The target was a protein from the Sphingomonadaceae containing an L,D-transpeptidase catalytic domain, possibly represented here by a single domain. Its binding site lay mostly on strands and neighbouring loops, mixing hydrophobic and charged side chains.

Target sequence: MHYGDYVWNEQHIPAGDIWVRIDLARQLLSVFRDGHEIGSAVILYGTDGKPTPTGVFPILEKRETHVSSLYDASMPYMMRLTGDGVAIHASNVRRGAATHGCIGIPPSFAALLFKAVSNGDKVAILPPREKSS

Starting 94-residue minibinder: DVEEIEIDFRGKPYLVFRPIDESSVNIFVDGDRVYVMYPDGMSVVRLLSARSERRGDYVYVYLVARDDDGNEVDLPARFYRGYRPSHPLLRRLR

Modelled complex:
């Protein structure tokens, strides 16, 4: 598996609830429809000083093009998870890179995910290696 | 019988299920951990045992887990076996 890699295959998967699982320990995002995985990608996430939060978050808003003044960064296919600006967005996913708390995904996968999700869909972010309880 | 689906990343298997009662929760297994995802939160419990049976296009799975209070919790679930993704992070059945 390589950074920037993704898979998308929703053929024959029934319509149903969309949800997203982000596994920080494995640096992987998975998309489910009706309980079946329809896509997955290698991600970037936040590190020391600005960690990516864990828990279950609704998608609060989506913007196809967005420029964050807080992070001085372009955020294509932005999907906001928190009121303080944590989002999933397109990024050049590469080994050793990190974000300021956002989840970066390959641009082609970001476009597919953006089309598939709606506001209110749930995103579960799993803790890195230790329980978050 | 159910064959464990291995996710190649870091060598740990993943099992992903839907509850038999069609509740809005989602259940998945990662090693000895069972994650129960509610609409507003997530619980993590310890897997004690699992058994399964195939019925048509579904595999029915009966998980027994232990919560943080030491109580045993039964988590009957199922998953659709007709989808076999090729990505190493996706689970598959024989």
């Amino acid at each position: 598996m390589h950074y920037g890699d993704y898979v998308w295959n929703e053929q024959h998967i029934p319509a149903g609830d969309i949800w997203v699982r982000i596994d920080l320990a494995r640096q992987l995002l998975s998309v489910f429809r009706d309980g079946h995985e329809i896509g997955s990608a290698v991600i970037l996430y936040g590190t020391d000083g600005k960690p990516t939060p864990t828990g279950v978050f609704p998608i609060l808003e989506k913007r196809e093009t967005h420029v964050s003044s807080l992070y001085d960064a372009s955020m294509p296919y932005m999907m906001r998870l928190t009121g303080d600006g944590v989002a999933i967005h397109a990024s050049n996913v590469r080994r050793g890179a990190a974000t300021h708390g956002c989840i970066g995904i390959p641009p082609s996968f970001a476009a597919l995910l953006f089309k598939a999700v709606s506001n209110g869909d749930k995103v579960a972010i799993l803790p890195p290696r230790e329980k978050s309880s | 019988d159910v064959e464990e689906i291995e996710i190649d990343f870091r060598g740990k298997p993943y099992l992903v299920f839907r509850p038999i009662d069609e509740s809005s929760v989602n259940i998945f297994v990662d090693g000895d951990r069972v994650y129960v995802m509610y609409p507003d939160g997530m619980s993590v419990v310890r897997l004690l045992s699992a058994r399964s049976e195939r019925r048509g296009d579904y595999v029915y799975v009966y998980l027994v887990a232990r919560d943080d209070d030491g109580n045993e919790v039964d988590l009957p679930a199922r998953f659709y076996r007709g989808y076999r993704p090729s990505h190493p992070l996706l689970r598959r059945l024989r």

All structures, and every judgement of whether binding rose, fell or held, came from computation rather than measurement. Each step changed the best binder so far, called the template.

## Step 1: Lys12 and Asn26

With methionine in place of Lys12 and histidine in place of Asn26, the binder was predicted to perform on a par with the template. Loop position 12 made no lasting contact in either form. On the second strand, histidine still packed against the target's Trp19 but lost asparagine's hydrogen bond to it, suggesting that this bond was dispensable. The template stood.

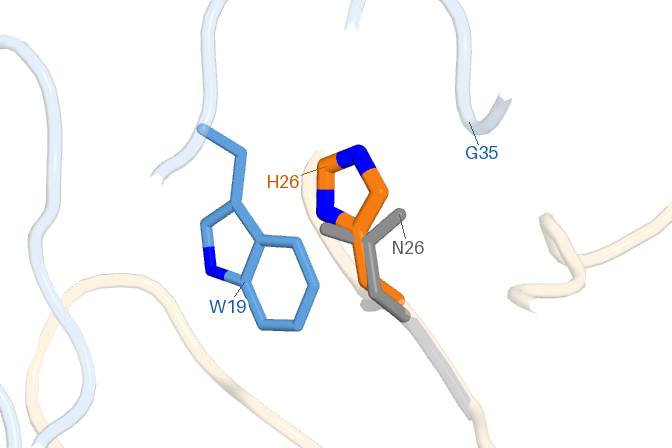
Histidine (new, orange) in place of Asn26 (old, gray), with the target's Trp19 and Gly35 in blue. Only one of the repeated predictions is pictured each time, with dashes for its possible hydrogen bonds; the description keeps to bonds found in a majority of the models.

## Step 2: Phe9, Tyr14, Leu89 and Leu90

Tyrosine in place of Phe9, alanine in place of Tyr14, valine in place of Leu89 and phenylalanine in place of Leu90 together loosened predicted binding. The variant could not be placed reliably and was dropped. Of these loop residues, Tyr14 had rested on the target's Arg21 and Leu89 on its Met1. Shortening both may have removed useful packing, though no single change could be blamed.

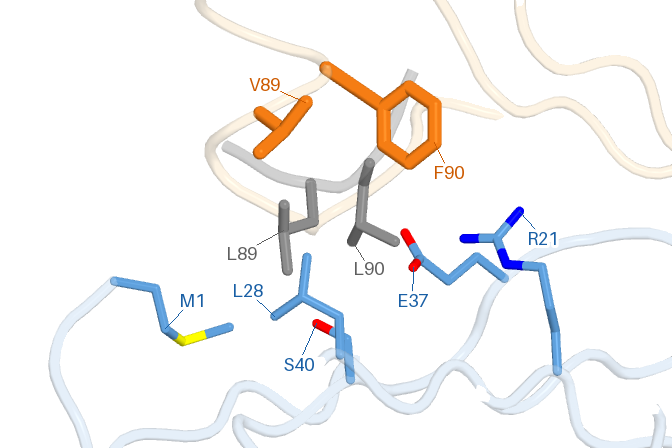
Valine in place of Leu89 and phenylalanine in place of Leu90, near target Met1, Leu28 and Glu37.

## Step 3: Phe9

Once glutamate was introduced in place of Phe9, predicted binding became neither tighter nor weaker. Neither side chain engaged the target from this loop, which probably explains why a charge was tolerated. Phenylalanine stayed.

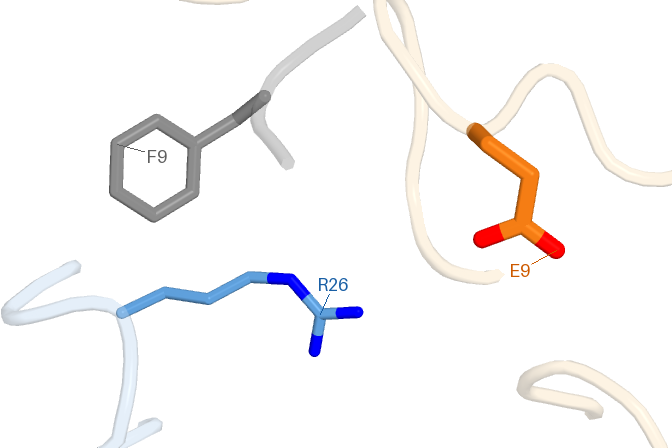
Glutamate in place of Phe9, with target Arg26 and the old binder overlaid on the new pose.

## Step 4: Asp68

Predicted binding with tyrosine in place of Asp68 trailed that of the template. This loop aspartate had no persistent target contact, yet the variant's pose was uncertain. The contacts offered no explanation, and the change was discarded.

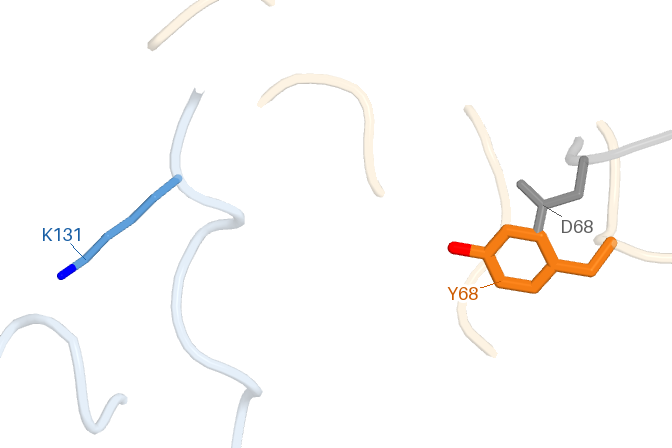
Tyrosine in place of Asp68, with target Lys131.

## Step 5: Leu89

Phenylalanine in place of Leu89 gave computed binding likely equal to the template's. Leucine had touched the target's Met1; the larger ring also reached Asp5, Tyr6, Leu28, Ser40, Ala41 and Val42, while binder Arg92 settled against Met1. The broader footprint brought no clear advantage, so leucine remained.

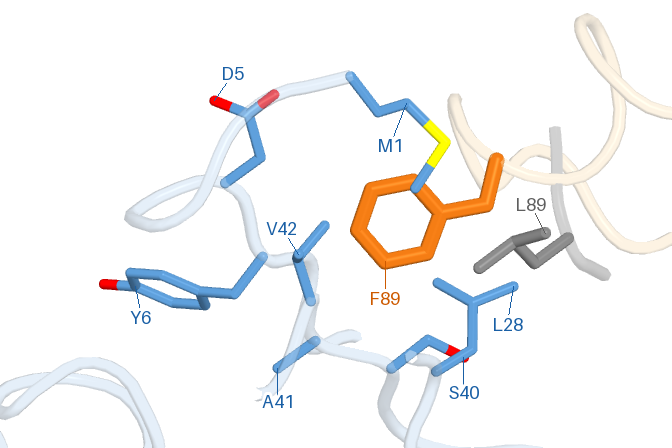
Phenylalanine in place of Leu89, among target residues including Met1, Tyr6, Leu28 and Val42.

## Step 6: Phe9

The form with tyrosine in place of Phe9 was predicted to perform as well as the template, which was retained. The loop residue again made no stable contact, so this change alone was unlikely to explain step 2.

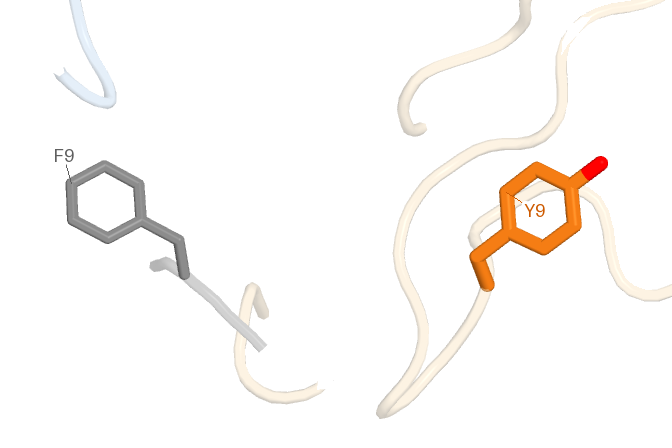
Tyrosine in place of Phe9, with the old binder overlaid on the new pose and no target residue near enough to draw.

## Step 7: Tyr14 and Asp30

Arginine in place of Tyr14, with glutamate in place of Asp30, weakened modelled binding. No dependable pose emerged, and neither change was kept. Arginine may have been repelled by the target's Arg21, on which Tyr14 had packed. Asp30, on the second strand, had formed a salt bridge with target Arg26 close to the like-charged Asp23, an arrangement a longer acid could have upset.

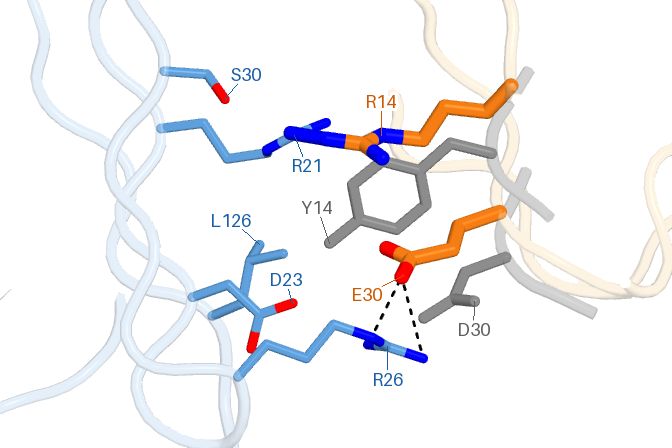
Arginine in place of Tyr14 and glutamate in place of Asp30, with target Arg21, Asp23 and Arg26.

## Step 8: Arg18, Gly41, Val45 and Tyr83

With lysine in place of Arg18, serine in place of Gly41, leucine in place of Val45 and phenylalanine in place of Tyr83, the binder became tighter in prediction and took over as template. The pose shifted. On the first strand, Arg18 had paired with the target's Asp34 and packed on Gly35; lysine paired with Asp17 instead.

Loop residue 83 lost its packing on target Ile13 and, lacking a hydroxyl, its hydrogen bond to the Glu37 backbone. On the fourth strand, position 41 still only grazed target Val56, and position 45 stayed out of contact. The gain could not be assigned to any one change.

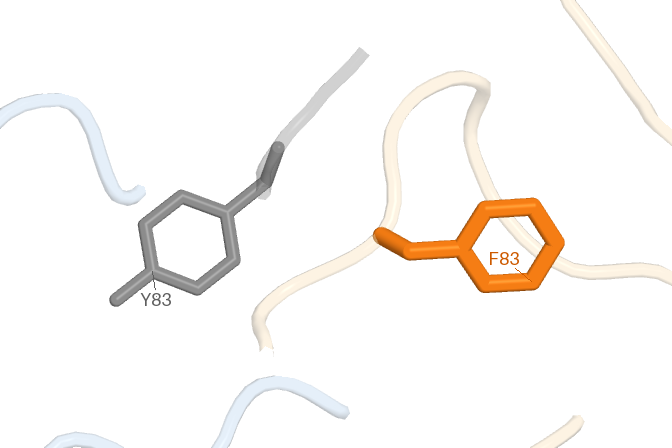
Phenylalanine in place of Tyr83, with the old binder overlaid on the new pose and no target residue within drawing range.

## Step 9: Met37 and Arg46

Predicted binding with proline in place of Met37 and glutamine in place of Arg46 fell far behind the template's. The pose was unresolved, and the pair was rejected. Met37, on the third strand, had packed against the target's Trp19 and Ala124, whereas Arg46, on the fourth, had no regular partner. Proline lacks a backbone amide hydrogen and may have disrupted the sheet.

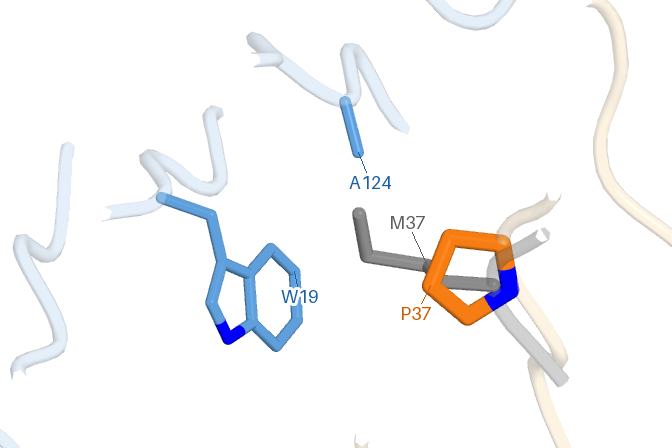
Proline in place of Met37, with target Trp19 and Ala124.

## Step 10: Tyr14 and Asp30

Valine in place of Tyr14 and tyrosine in place of Asp30 gave far worse computed binding, and were not adopted. The model found no convincing pose. Tyr14 had by now only brushed the target's Arg21, Phe32 and Glu37, so the likelier cause was replacing Asp30 with a bulky neutral ring unable to form its salt bridge with target Arg26.

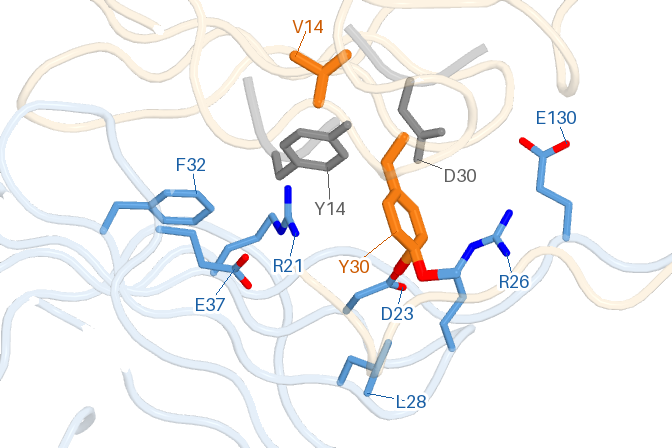
Valine in place of Tyr14 and tyrosine in place of Asp30, near target Arg21, Asp23, Arg26 and Phe32.

## Step 11: Phe28

The form with leucine in place of Phe28 was predicted to perform far worse than the template. From the second strand, phenylalanine had spanned the target's Trp19, Arg21 and Leu126; with leucine, the binder could not be positioned with confidence. Hydrophobicity alone apparently could not replace the broad, flat ring, which was kept.

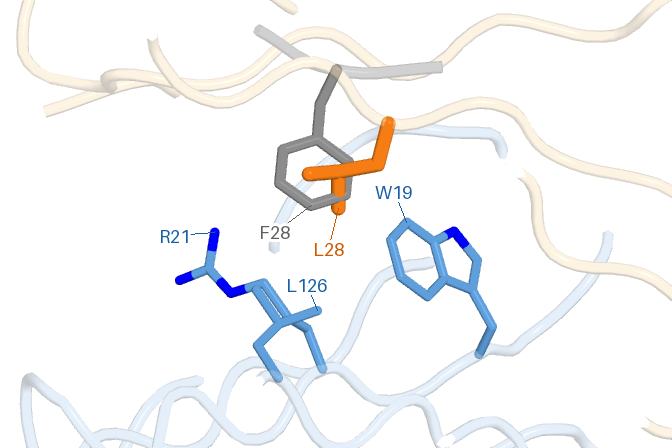
Leucine in place of Phe28, with target Trp19, Arg21 and Leu126.

## Step 12: Val44

Engineered into the template, isoleucine in place of Val44 tightened predicted binding and was carried forward. Valine on the fourth strand had made no consistent contact, whereas isoleucine packed on the target's Pro127. The extra carbon probably closed a gap while preserving the branched shape that suits strands.

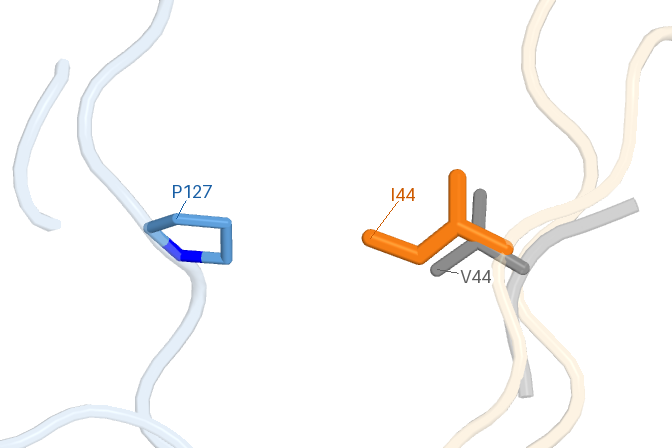
Isoleucine in place of Val44, with target Pro127.

## Step 13: Met37

Once valine was introduced in place of Met37, the binder became tighter in the model and served as the next template. Valine kept the packing on target Trp19 but gave up that on Ala124. Contacts alone did not explain the gain; a compact, strand-favouring residue may have steadied the third strand, as proline would not.

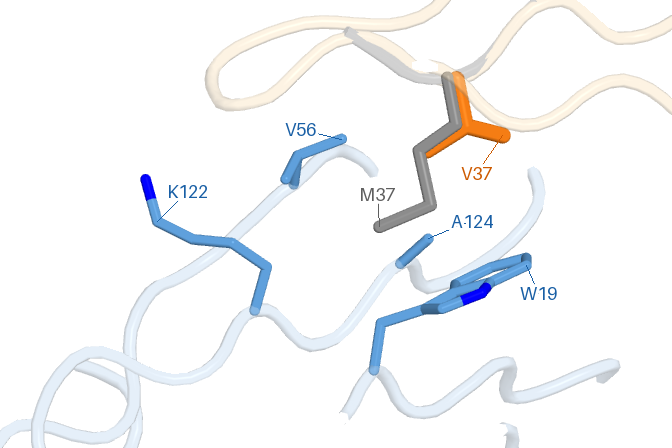
Valine in place of Met37, with target Trp19, Val56, Lys122 and Ala124.

## Step 14: Gly82

Predicted binding with alanine in place of Gly82 trailed the template's by a wide margin. Neither residue held a target contact, yet the binder adopted a different pose. The loop may have needed a backbone conformation that only glycine readily allows, and glycine was retained.

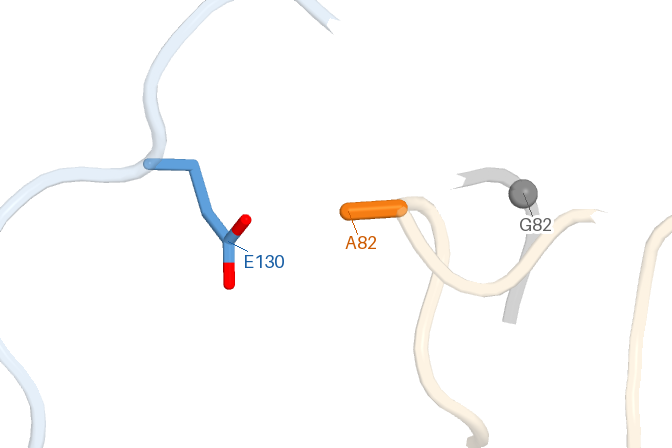
Alanine in place of Gly82, with target Glu130 and the old binder overlaid on the new pose.

## Step 15: Met42 and Phe79

Leucine in place of Met42, with tyrosine in place of Phe79, gave computed binding likely far worse than the template's, and the variant was set aside. Position 42, on the fourth strand, still packed on target Leu126, and position 79, on the sixth, remained uninvolved. Elsewhere, binder Lys18 gained a salt bridge with target Asp34, while binder Arg33 approached the like-charged target Arg129. Repulsion may have contributed, but the contacts did not clearly account for so large a loss.

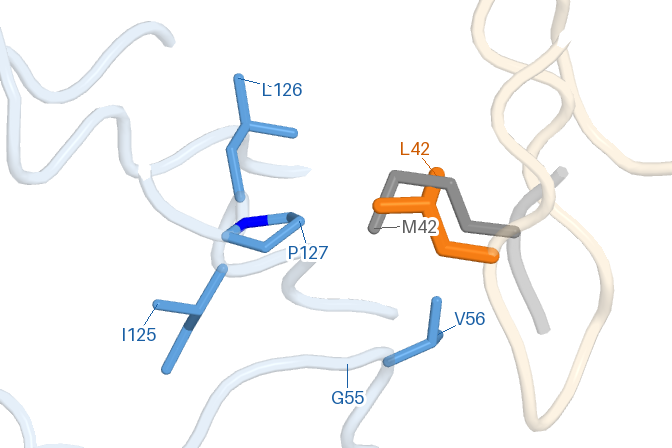
Leucine in place of Met42, with target Val56, Ile125, Leu126 and Pro127.

## Step 16: Gly11 and Met42

The form with valine in place of Gly11 and leucine in place of Met42 was predicted to outperform the template, and replaced it. Loop position 11 made no lasting contact either way, and leucine preserved the hydrophobic packing on target Leu126. This cast suspicion on Tyr79 in the previous step, although neither Val11 nor Leu42 could be credited alone.

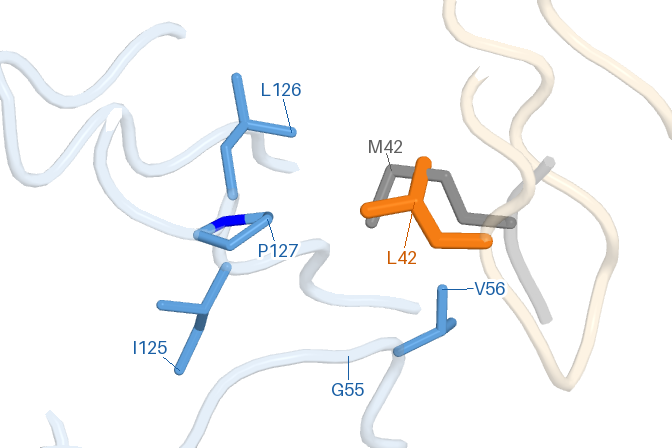
Leucine in place of Met42, beside target Val56, Leu126 and Pro127.

## Step 17: Arg33

Serine in place of Arg33 loosened predicted binding and was not kept. The third-strand arginine had lightly touched the target's Arg129 and Glu130; serine reached neither. Binder Leu89 lost its packing on target Met1 and Leu28, and binder Tyr80 traded packing on target His36 for a backbone hydrogen bond. Binder Phe79 and Phe83 gained contacts with target His36 and Pro14, respectively, but this rearrangement apparently did not compensate.

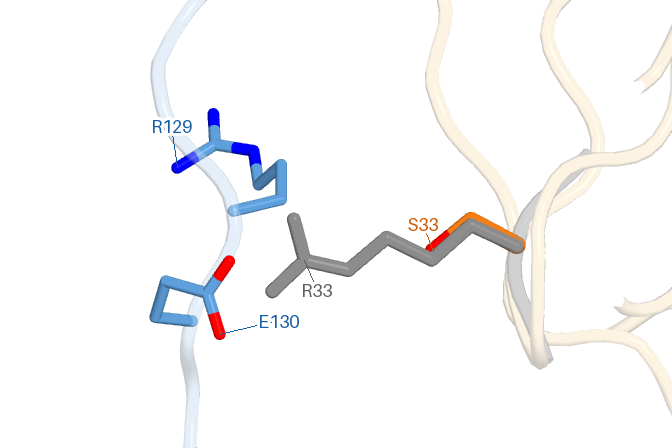
Serine in place of Arg33, with target Arg129 and Glu130.

## What the predictions favored

The best design came from step 16 and was predicted to bind far better than the starting binder, with a confidently modelled interface. It carried Val11, Lys18, Val37, Ser41, Leu42, Ile44, Leu45 and Phe83.

Final sequence: DVEEIEIDFRVKPYLVFKPIDESSVNIFVDGDRVYVVYPDSLSILRLLSARSERRGDYVYVYLVARDDDGNEVDLPARFYRGFRPSHPLLRRLR

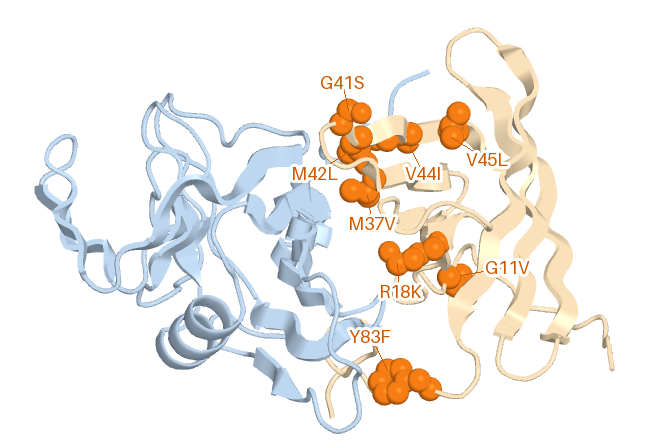
The final complex, with the target pale blue, the binder pale orange and side chains differing from the start as orange spheres.

The predictions favored hydrophobic cover of the target's Trp19, Leu126 and Pro127. This came from an aromatic ring at binder position 28, compact valine at 37 and isoleucine at 44, supported by Val16, Asn26, Tyr35 and Leu42. Binder Asp30 supplied a short acid for target Arg26 and Arg129, though it was never changed alone. At the edges, binder Tyr80 and Phe83 lay against target His36, while leucines 89, 90 and 93 covered the patch around target Met1 and Leu28.

Binder position 9 tolerated varied chemistry, and extra bulk at 89 brought no clear benefit. The predictions argued against leucine at 28, serine at 33, tyrosine at 68 and alanine at 82. Less certainly, since they came with other changes, they disfavored proline at 37, tyrosine at 79 and replacement of Tyr14 or Asp30.